# Reading a nanobody's grip on an HPr kinase domain, swap by swap

The target is the N-terminal domain of an HPr(Ser) kinase/phosphorylase from a Clostridiales bacterium. The binder is a nanobody, a single antibody domain that holds on through three loops, CDR1 to CDR3. Every structure and every verdict on binding here is computed, not measured at the bench.

Target sequence: MTVNKAINSLSLEIINLTDGDRNIDGGYTGDLLSWVMGKAFYGDAWITIMSNVNILAVSSLLDFSCIILAENVEISDELKAMAAQKGINLLRSEKSSYTLCTELGKLL

Starting nanobody: QVQLVESGGGLVQAGGSLRLSCAASGFTFSKYPMWWYRQAPGKEREWVAAINHKTGETWYADSVKGRFTISRDNAKNTVYLQMNSLKPEDTAVYYCNVRLRPRPGVPYNYWGQGTQVTVSA

Folding the sequences together gives this model.
């Protein structure tokens, strides 16, 4: 399962796409940065409602396959620009975190 | 078998420096981020520093920023923690840590046995 295939299957909006051929090794959902940093795994797709720039630091540390922002949360120009600068696949959906986890889990 | 072995701890006066090492074996070291944690007596284990395996980018807890430096040497399968300007509050057992991709029935979260750092006033 690649990021490109997940975009198509889940109808994800592309905010920044640097590497659509990146493999999705698993999924994680969480909205507390310290918890995500301590529990998520390398190559996860990260489903979250947090949209501040600190999510990009955590993604870089754990080398997530992508970030999927749930519930159509607002995205600042700063977040979008920094995702491009760091080479982070940043995606958005109107779906809830629960729905995204369920649908992504069927694909993995 | 995954093993992590810390060394370099000891007794040091406040303001001093120590360099911790963690020798890793039993997994492909260069594929995983590496972590340092510490645990003071009577307290929960807390995160200290992390280093990315691809870029070498580093992250630190606020309490150690500017004083500690994490580094790694993939040729030696070793992660380091350079600790400068040590304070009595840094007294703890220091652990290195790695999390591997979970597989059924296989442990994925590994800790070393730790190395004691004691900072006297």
């Amino acid at each position: 399962m690649t990021v490109n295939k997940a975009i198509n299957s889940l109808s994800l909006e592309i905010i920044n796409l640097t590497d659509g051929d990146r493999n999705i090794d698993g999924g994680y959902t969480g909205d507390l940065l310290s918890w995500v940093m301590g529990k998520a795994f390398y190559g996860d797709a990260w489903i979250t409602i947090m949209s501040n720039v600190n999510i990009l630091a955590v993604s870089s540390l754990l080398d997530f396959s992508c970030i999927i922002l749930a519930e159509n949360v607002e995205i600042s120009d700063e977040l979008k620009a920094m995702a491009a600068q760091k080479g982070i696949n940043l995606l958005r959906s109107e779906k809830s975190s629960y729905t995204l986890c369920t649908e992504l889990g069927k694909l993995l | 078998q995954v093993q992590l072995v810390e060394s370099g701890g000891g007794l040091v006066q406040a303001g001093g420096s120590l360099r911790l090492s963690c020798a890793a074996s039993g997994f492909t070291f260069s594929k995983y981020p590496m972590w340092w944690y510490r645990q003071a007596p009577g307290k929960e284990r807390e995160w200290v520093a992390a280093i990315n395996h691809k870029t070498g980018e580093t992250w630190y807890a606020d309490s150690v920023k500017g004083r500690f430096t994490i580094s790694r040497d993939n040729a030696k399968n070793t992660v380091y923690l350079q600790m400068n300007s040590l304070k009595p509050e840094d007294t703890a057992v220091y652990y290195c840590n790695v999390r591997l991709r979970p597989r059924p029935g296989v442990p994925y979260n590994y800790w070393g046995q730790g190395t004691q750092v004691t900072v006297s006033a």

Numbering runs straight along each chain, not by an antibody scheme. The nanobody sits on a mostly greasy patch of target helix, around Met37, Leu61 and Leu62, with a loop at Phe41 and Tyr42 beside it. Binder Trp35, Trp47, Ala50 and Trp59 cover the greasy part. Binder Asn52 hydrogen-bonds to the target backbone at Ser60 and Leu61, and Glu57 forms a salt bridge with target Lys86. From CDR3, Arg99 reaches the backbone around Gly38, while Arg101 pairs with target Asp44.

Each variant below is built on the current lead, and replaces it only if it is predicted to bind better.

## CDR2 and the tip of CDR3

The first variant is T58A + P107R. Neither Thr58 in CDR2 nor Pro107 in CDR3 has a steady contact with the target. Incorporating T58A + P107R is predicted to boost affinity by a large margin, so this variant becomes the current lead. Arg107 now hydrogen-bonds to the backbone of target Gly27, lies against Phe41 and forms a salt bridge with Asp44, while Ala58 only grazes Leu61. An added positive charge near an acid plausibly helps, but the two swaps came together and neither can take the credit.

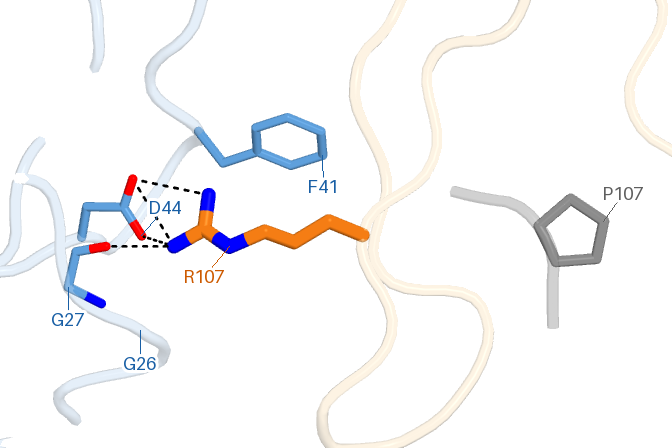
P107R beside target Gly26, Gly27, Phe41 and Asp44, with the old side chain in gray, the new one in orange and the target's residues in blue. Each close-up shows one of several predicted models, with close polar atoms joined by dashes; some don't hold up in repeat predictions, and the text doesn't count them.

Next comes I51T + N52Q, both in CDR2. Ile51 has only a light touch on target Leu61. Asn52 rests on Leu61 and hydrogen-bonds to the backbone of Ser60 and Leu61. Annotation for the binder: I51T + N52Q makes it bind the target worse, by prediction, and the lead stays. Gln52 keeps the bond at Ser60 but not the one at Leu61, and CDR1 residues Tyr32 and Pro33 lose their contacts with Tyr42 and Leu62. The longer side chain may simply fit less well.

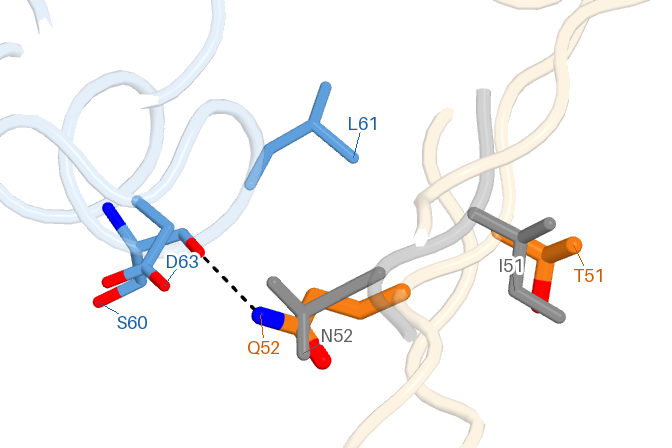
N52Q and I51T near target Ser60, Leu61 and Asp63.

The variant N52L + E57I + R101V changes three polar side chains. In the lead, Asn52 makes the bonds just described, Glu57 hydrogen-bonds to target Ser60, and Arg101 forms a salt bridge with Asp44 as well as bonds to the backbone of Asp25 and Tyr42. Introduce N52L + E57I + R101V and what you get is a large predicted decline in binding; the lead is unchanged. Leu52 and Val101 still pack against the target, but all those polar links are gone. The likely reason is that greasy side chains cannot replace hydrogen bonds and charge pairing.

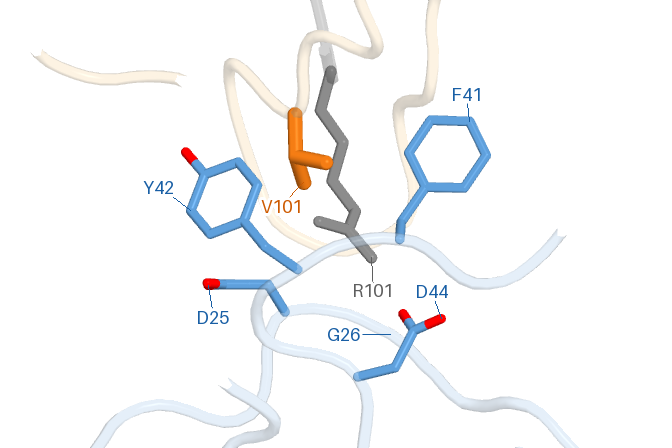
R101V near target Asp25, Gly26, Phe41, Tyr42 and Asp44.

K31R + R107G follows. Lys31 in CDR1 grazes target Tyr42, and Arg107 holds Gly27, Phe41 and Asp44. Affinity annotation (K31R + R107G): no predicted departure from the current lead, which is kept. Arg31 touches Tyr42 as lightly as Lys31 did, and Gly107 keeps only a faint contact with Phe41. The contacts don't explain why losing a salt bridge costs nothing here. Arg107 may matter less than it looks, or K31R may compensate.

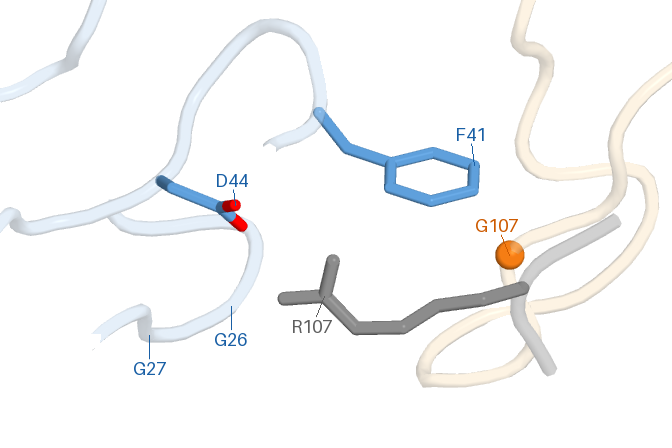
R107G near target Gly26, Gly27, Phe41 and Asp44.

## Across the three loops

A50N + N52I + Y108W touches CDR2 and CDR3. Ala50 sits on target Leu61, Asn52 bonds to the backbone beside it, and Tyr108 only skims Phe41. The modeled complex suggests that A50N + N52I + Y108W, versus the current lead, greatly loosens binding to the target, so it goes no further. The model settles on no reliable placement, which leaves no new contacts to read. One plausible factor is that Ile52 cannot make the hydrogen bonds of Asn52.

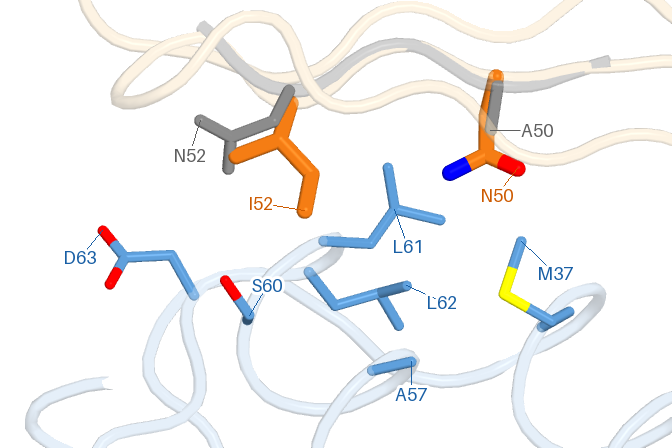
A50N and N52I, laid onto the earlier design's pose, near target Met37, Ala57, Ser60, Leu61, Leu62 and Asp63.

Y32E + H53D + A58E introduces three acids. Tyr32 packs against target Tyr42, His53 contacts Tyr42 and hydrogen-bonds to Asp63, and Ala58 lightly touches Leu61. The complex formed by the target and the binder bearing Y32E + H53D + A58E is likely much looser than with the current lead, which stands. The predicted pose is again too uncertain to interpret. An acid at 53, close to target Asp63, would be expected to repel it.

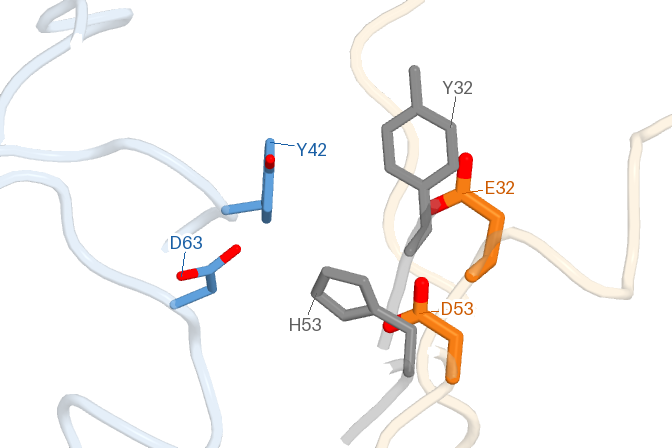
H53D and Y32E near target Tyr42 and Asp63.

E57K + R99E reverses two charges. Glu57 hydrogen-bonds to target Ser60. Arg99 bonds to the backbone of Met37, Gly38 and Ala40 and lies against Phe41. Incorporating E57K + R99E is predicted to reduce affinity sharply, and the lead holds. No trustworthy pose emerges. Lys57 would probably suffer from target Lys86, the partner of Glu57 in the starting design.

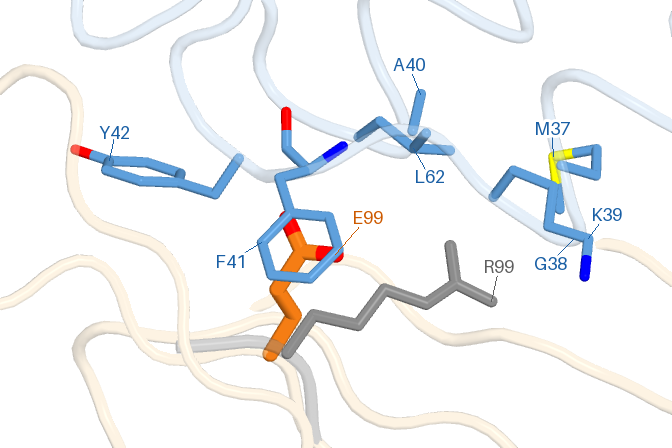
R99E, laid onto the earlier design's pose, near target Met37, Gly38, Lys39, Ala40, Phe41, Tyr42 and Leu62.

## The CDR3 stem and the CDR1 core

R99K + G105L keeps the positive charge at 99, where Arg99 makes the contacts above, and fills position 105, where Gly105 has no steady contact. Annotation for the binder: R99K + G105L makes it bind the target better, by prediction, and it becomes the current lead. Lys99 packs on target Lys39 and Phe41, and Leu105 meets Leu108. That new greasy contact is a likely contributor, though the two swaps are not separated.

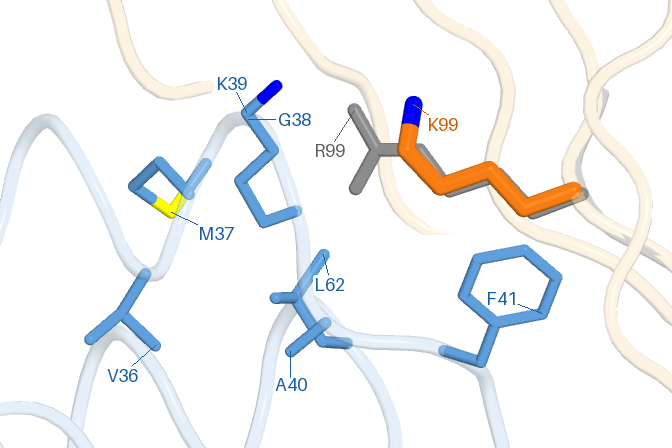
R99K near target Val36, Met37, Gly38, Lys39, Ala40, Phe41 and Leu62.

P33I + W35Y + L100V reworks CDR1 and one CDR3 position. Pro33 packs on target Leu62. Trp35 does too, and also bonds to the backbone of Met37. Leu100 barely reaches Phe41. Introduce P33I + W35Y + L100V and what you get is a predicted improvement in binding, and a new current lead. Ile33 now covers both Leu61 and Leu62, Tyr35 keeps Leu62, and Val100 brushes Phe41 and Tyr42. Elsewhere, Glu57 contacts both Ser60 and Lys86. The broader greasy contact from Ile33 may help, but three swaps share the result.

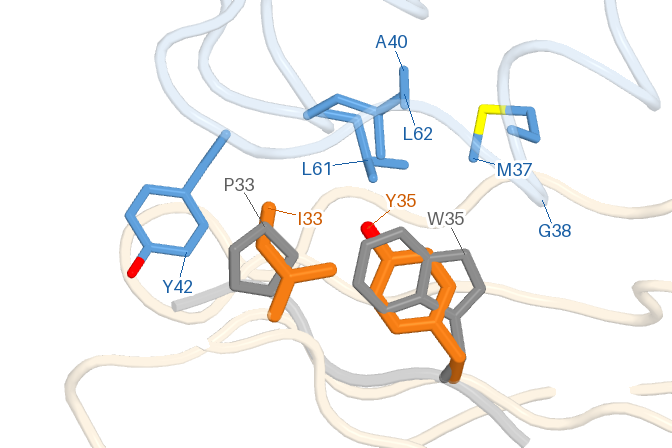
W35Y and P33I near target Met37, Gly38, Ala40, Tyr42, Leu61 and Leu62.

## Position 35 and the loops around it

Y32N + Y35W stays in CDR1, where Tyr32 packs on target Tyr42 and Tyr35 on Leu62. Affinity annotation (Y32N + Y35W): a large predicted decline from the current lead, which remains. Trp35 actually gains contact with Met37, but Asn32 hardly meets Tyr42, Ile33 slips off Leu61, and the Glu57 to Lys86 salt bridge is lost. Asn32 has no aromatic ring to set against Tyr42, which may be part of the cost.

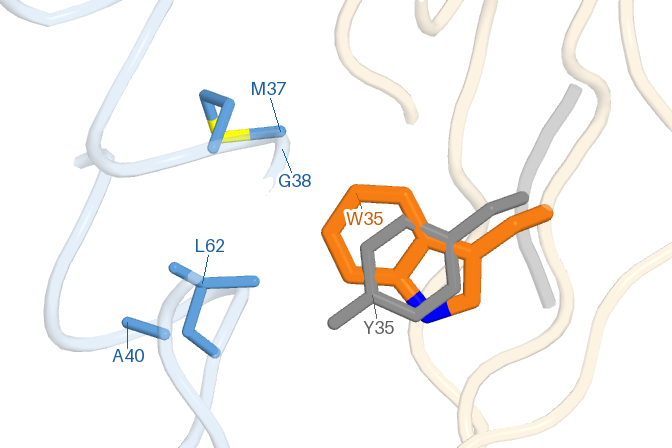
Y35W near target Met37, Gly38, Ala40 and Leu62.

Y35D + Y108K puts charges at two tyrosine positions: Tyr35, on target Leu62, and Tyr108, at the fringe of Phe41. The modeled complex suggests that Y35D + Y108K, versus the current lead, loosens binding to the target by a wide margin, and it is set aside. Asp35 merely grazes Met37, and Lys108 touches Phe41 as faintly as Tyr108 did. A charged group among greasy neighbors is the likely problem at 35.

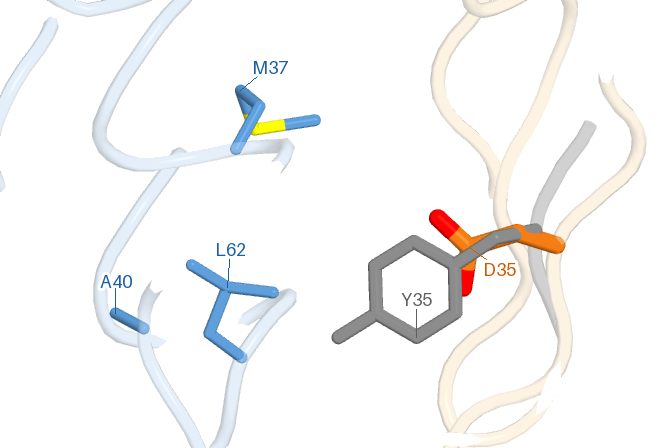
Y35D near target Met37, Ala40 and Leu62.

W59A + R101Q trims CDR2 and CDR3. Trp59 spreads over target Met37, Asn54, Ala57 and Val58. Arg101 packs on Asp25, Phe41 and Tyr42, bonds with Tyr42 and pairs with Asp44. The complex formed by the target and the binder bearing W59A + R101Q is likely looser than with the current lead, which is retained. Ala59 reaches only Met37. Gln101 keeps everything except the salt bridge, as expected of a side chain without charge. Which loss weighs more is unclear.

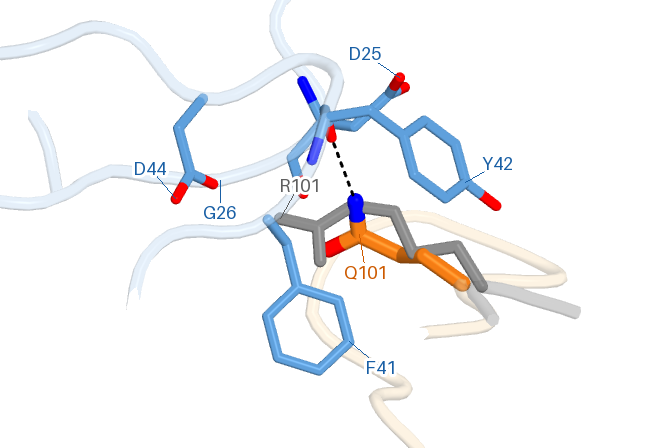
R101Q near target Asp25, Gly26, Phe41, Tyr42 and Asp44.

Y35R + Y108F + N109K again charges position 35. Tyr35 rests on target Leu62, Tyr108 skims Phe41, and Asn109 packs on Phe41. Incorporating Y35R + Y108F + N109K is predicted to reduce affinity by a large margin; the lead does not change. Phe108 and Lys109 keep their predecessors' contacts. Arg35 gains hydrogen bonds to the backbone of Met37 and Ala40 but leaves Leu62, and those bonds probably don't repay the cost of placing a charge there.

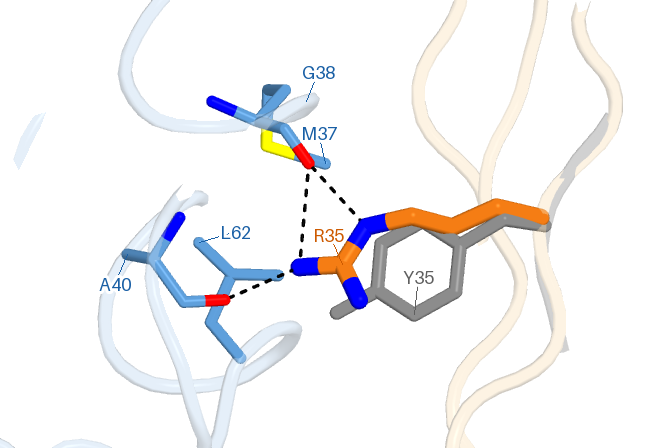
Y35R near target Met37, Gly38, Ala40 and Leu62.

## Charge, bulk and polarity around the rim

N52D + A58R + R101E alters three charges. Asn52 bonds to the backbone of target Leu61, Ala58 lightly touches Leu61, and Arg101 pairs with Asp44. Annotation for the binder: N52D + A58R + R101E makes it bind the target far worse, by prediction, so the lead carries on. The pose is unreliable. Glu101 would face Asp44 and Asp25, and acid against acid likely repels.

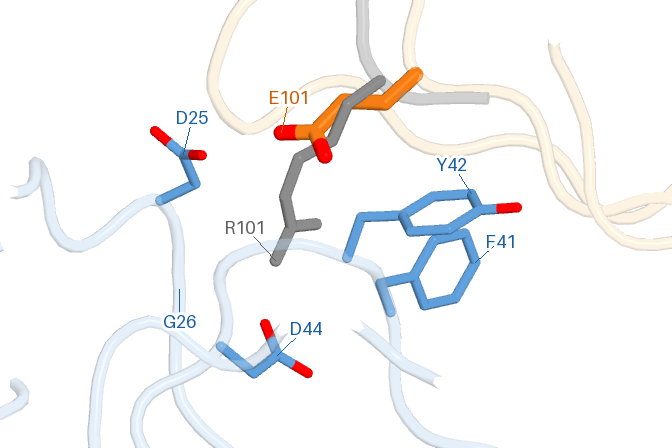
R101E near target Asp25, Gly26, Phe41, Tyr42 and Asp44.

I33W + E57T + K99T spans all three loops. Ile33 packs on target Leu61 and Leu62, Glu57 holds Ser60 and Lys86, and Lys99 bonds to the backbone of Gly38 while lying on Phe41. Introduce I33W + E57T + K99T and what you get is a steep predicted decline in binding, with no change of lead. No pose is dependable enough to show new contacts. Thr57 carries no charge to pair with Lys86, one plausible loss among three.

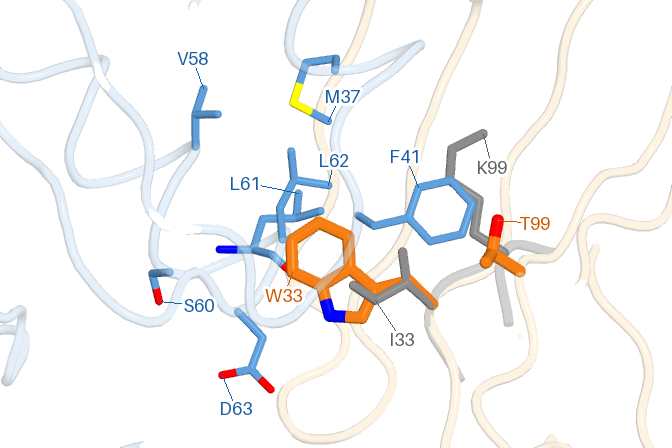
I33W and K99T, laid onto the earlier design's pose, near target Met37, Phe41, Val58, Ser60, Leu61, Leu62 and Asp63.

K99N + P104T works within CDR3, where Lys99 makes those same contacts and Pro104 packs on target Asp25. Affinity annotation (K99N + P104T): a large predicted decline from the current lead, which stays in place. The model gives no firm placement. Asn99 is shorter and uncharged, so it may not replace what Lys99 does.

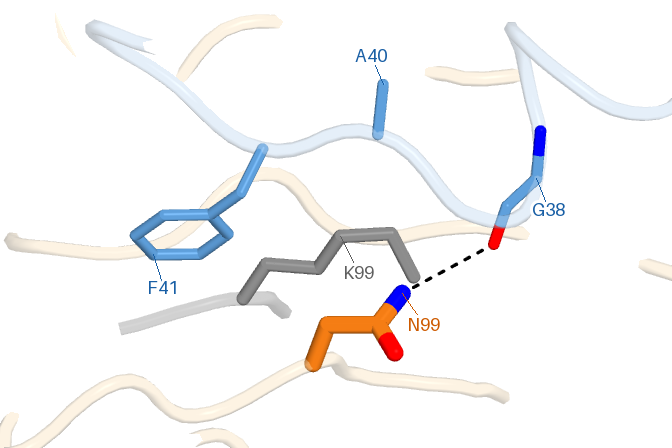
K99N near target Gly38, Ala40 and Phe41.

N52I + V100L pairs a CDR2 swap with a CDR3 one. Asn52 bonds to the backbone of target Leu61 and packs on it, while Val100 brushes Phe41 and Tyr42. The modeled complex suggests that N52I + V100L, versus the current lead, loosens binding to the target substantially, and the lead survives. Ile52 only grazes Leu61, Leu100 still touches Phe41, and Glu57 lets go of Ser60 and Lys86. The missing hydrogen bond at 52 is a likely contributor.

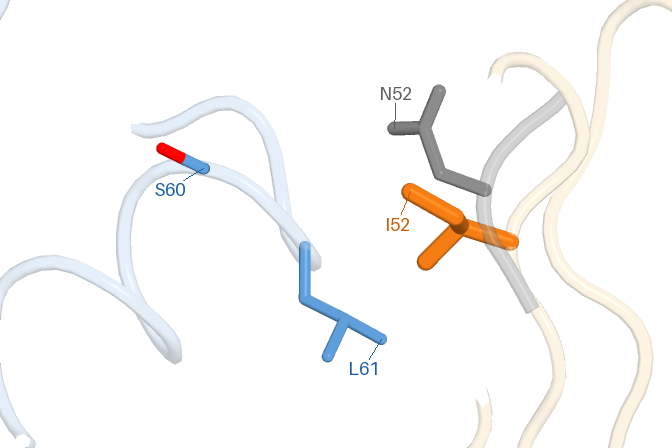
N52I near target Ser60 and Leu61.

A50Y + L105N enlarges one position and makes another polar. Ala50 lightly touches target Met37 and Leu61. Leu105 packs on Leu108, and its backbone bonds with that of Asp25. The complex formed by the target and the binder bearing A50Y + L105N is likely far looser than with the current lead, which is left as it was. There is no settled pose to examine. Tyr50 may be too bulky for a spot that holds alanine, and Asn105 is a poor match for greasy Leu108.

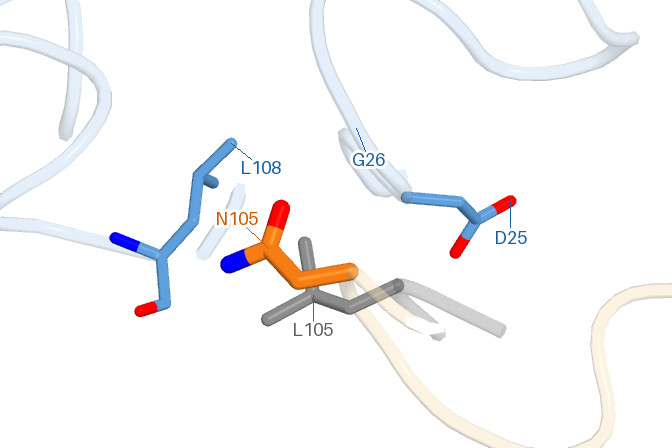
L105N near target Asp25, Gly26 and Leu108.

## The final interface and what this target wants

The best design overall is therefore the one that took up P33I + W35Y + L100V, on top of T58A + P107R and R99K + G105L. It is predicted to bind far better than the starting nanobody.

Final nanobody: QVQLVESGGGLVQAGGSLRLSCAASGFTFSKYIMYWYRQAPGKEREWVAAINHKTGEAWYADSVKGRFTISRDNAKNTVYLQMNSLKPEDTAVYYCNVKVRPRPLVRYNYWGQGTQVTVSA

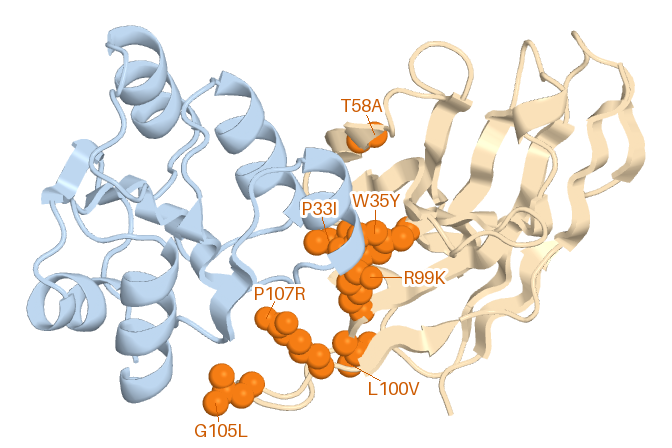
The whole final complex, with the target in pale blue, the binder in pale orange and the side chains that differ from the start shown as orange spheres.

At the center, the predictions favor greasy or aromatic binder side chains against target Met37, Leu61 and Leu62. Ile33 and Tyr35 fill this role in the final design, and both variants that put a charge at 35 fall sharply. Position 50 seems to want something small: asparagine and tyrosine both appear in failing variants. Trp59 offers broad contact and is worth keeping, though its one replacement was tested alongside another swap.

Around that center, polar side chains need to match their partners. Asn52 looks hard to replace, since glutamine, leucine, isoleucine and aspartate all come with predicted losses. Glu57 suits target Lys86 and Ser60. Arg101 suits Asp44, and an acid there is best avoided. Position 99 favors a positive charge, with lysine in the final design.

At the edges, Tyr32 suits target Tyr42, and Leu105 suits Leu108. Arg107 makes attractive contacts, yet glycine there, alongside K31R, is predicted to do equally well, so it is a weaker guide. Almost all of these lessons come from swaps made together, so they are best treated as leanings to be tested one position at a time.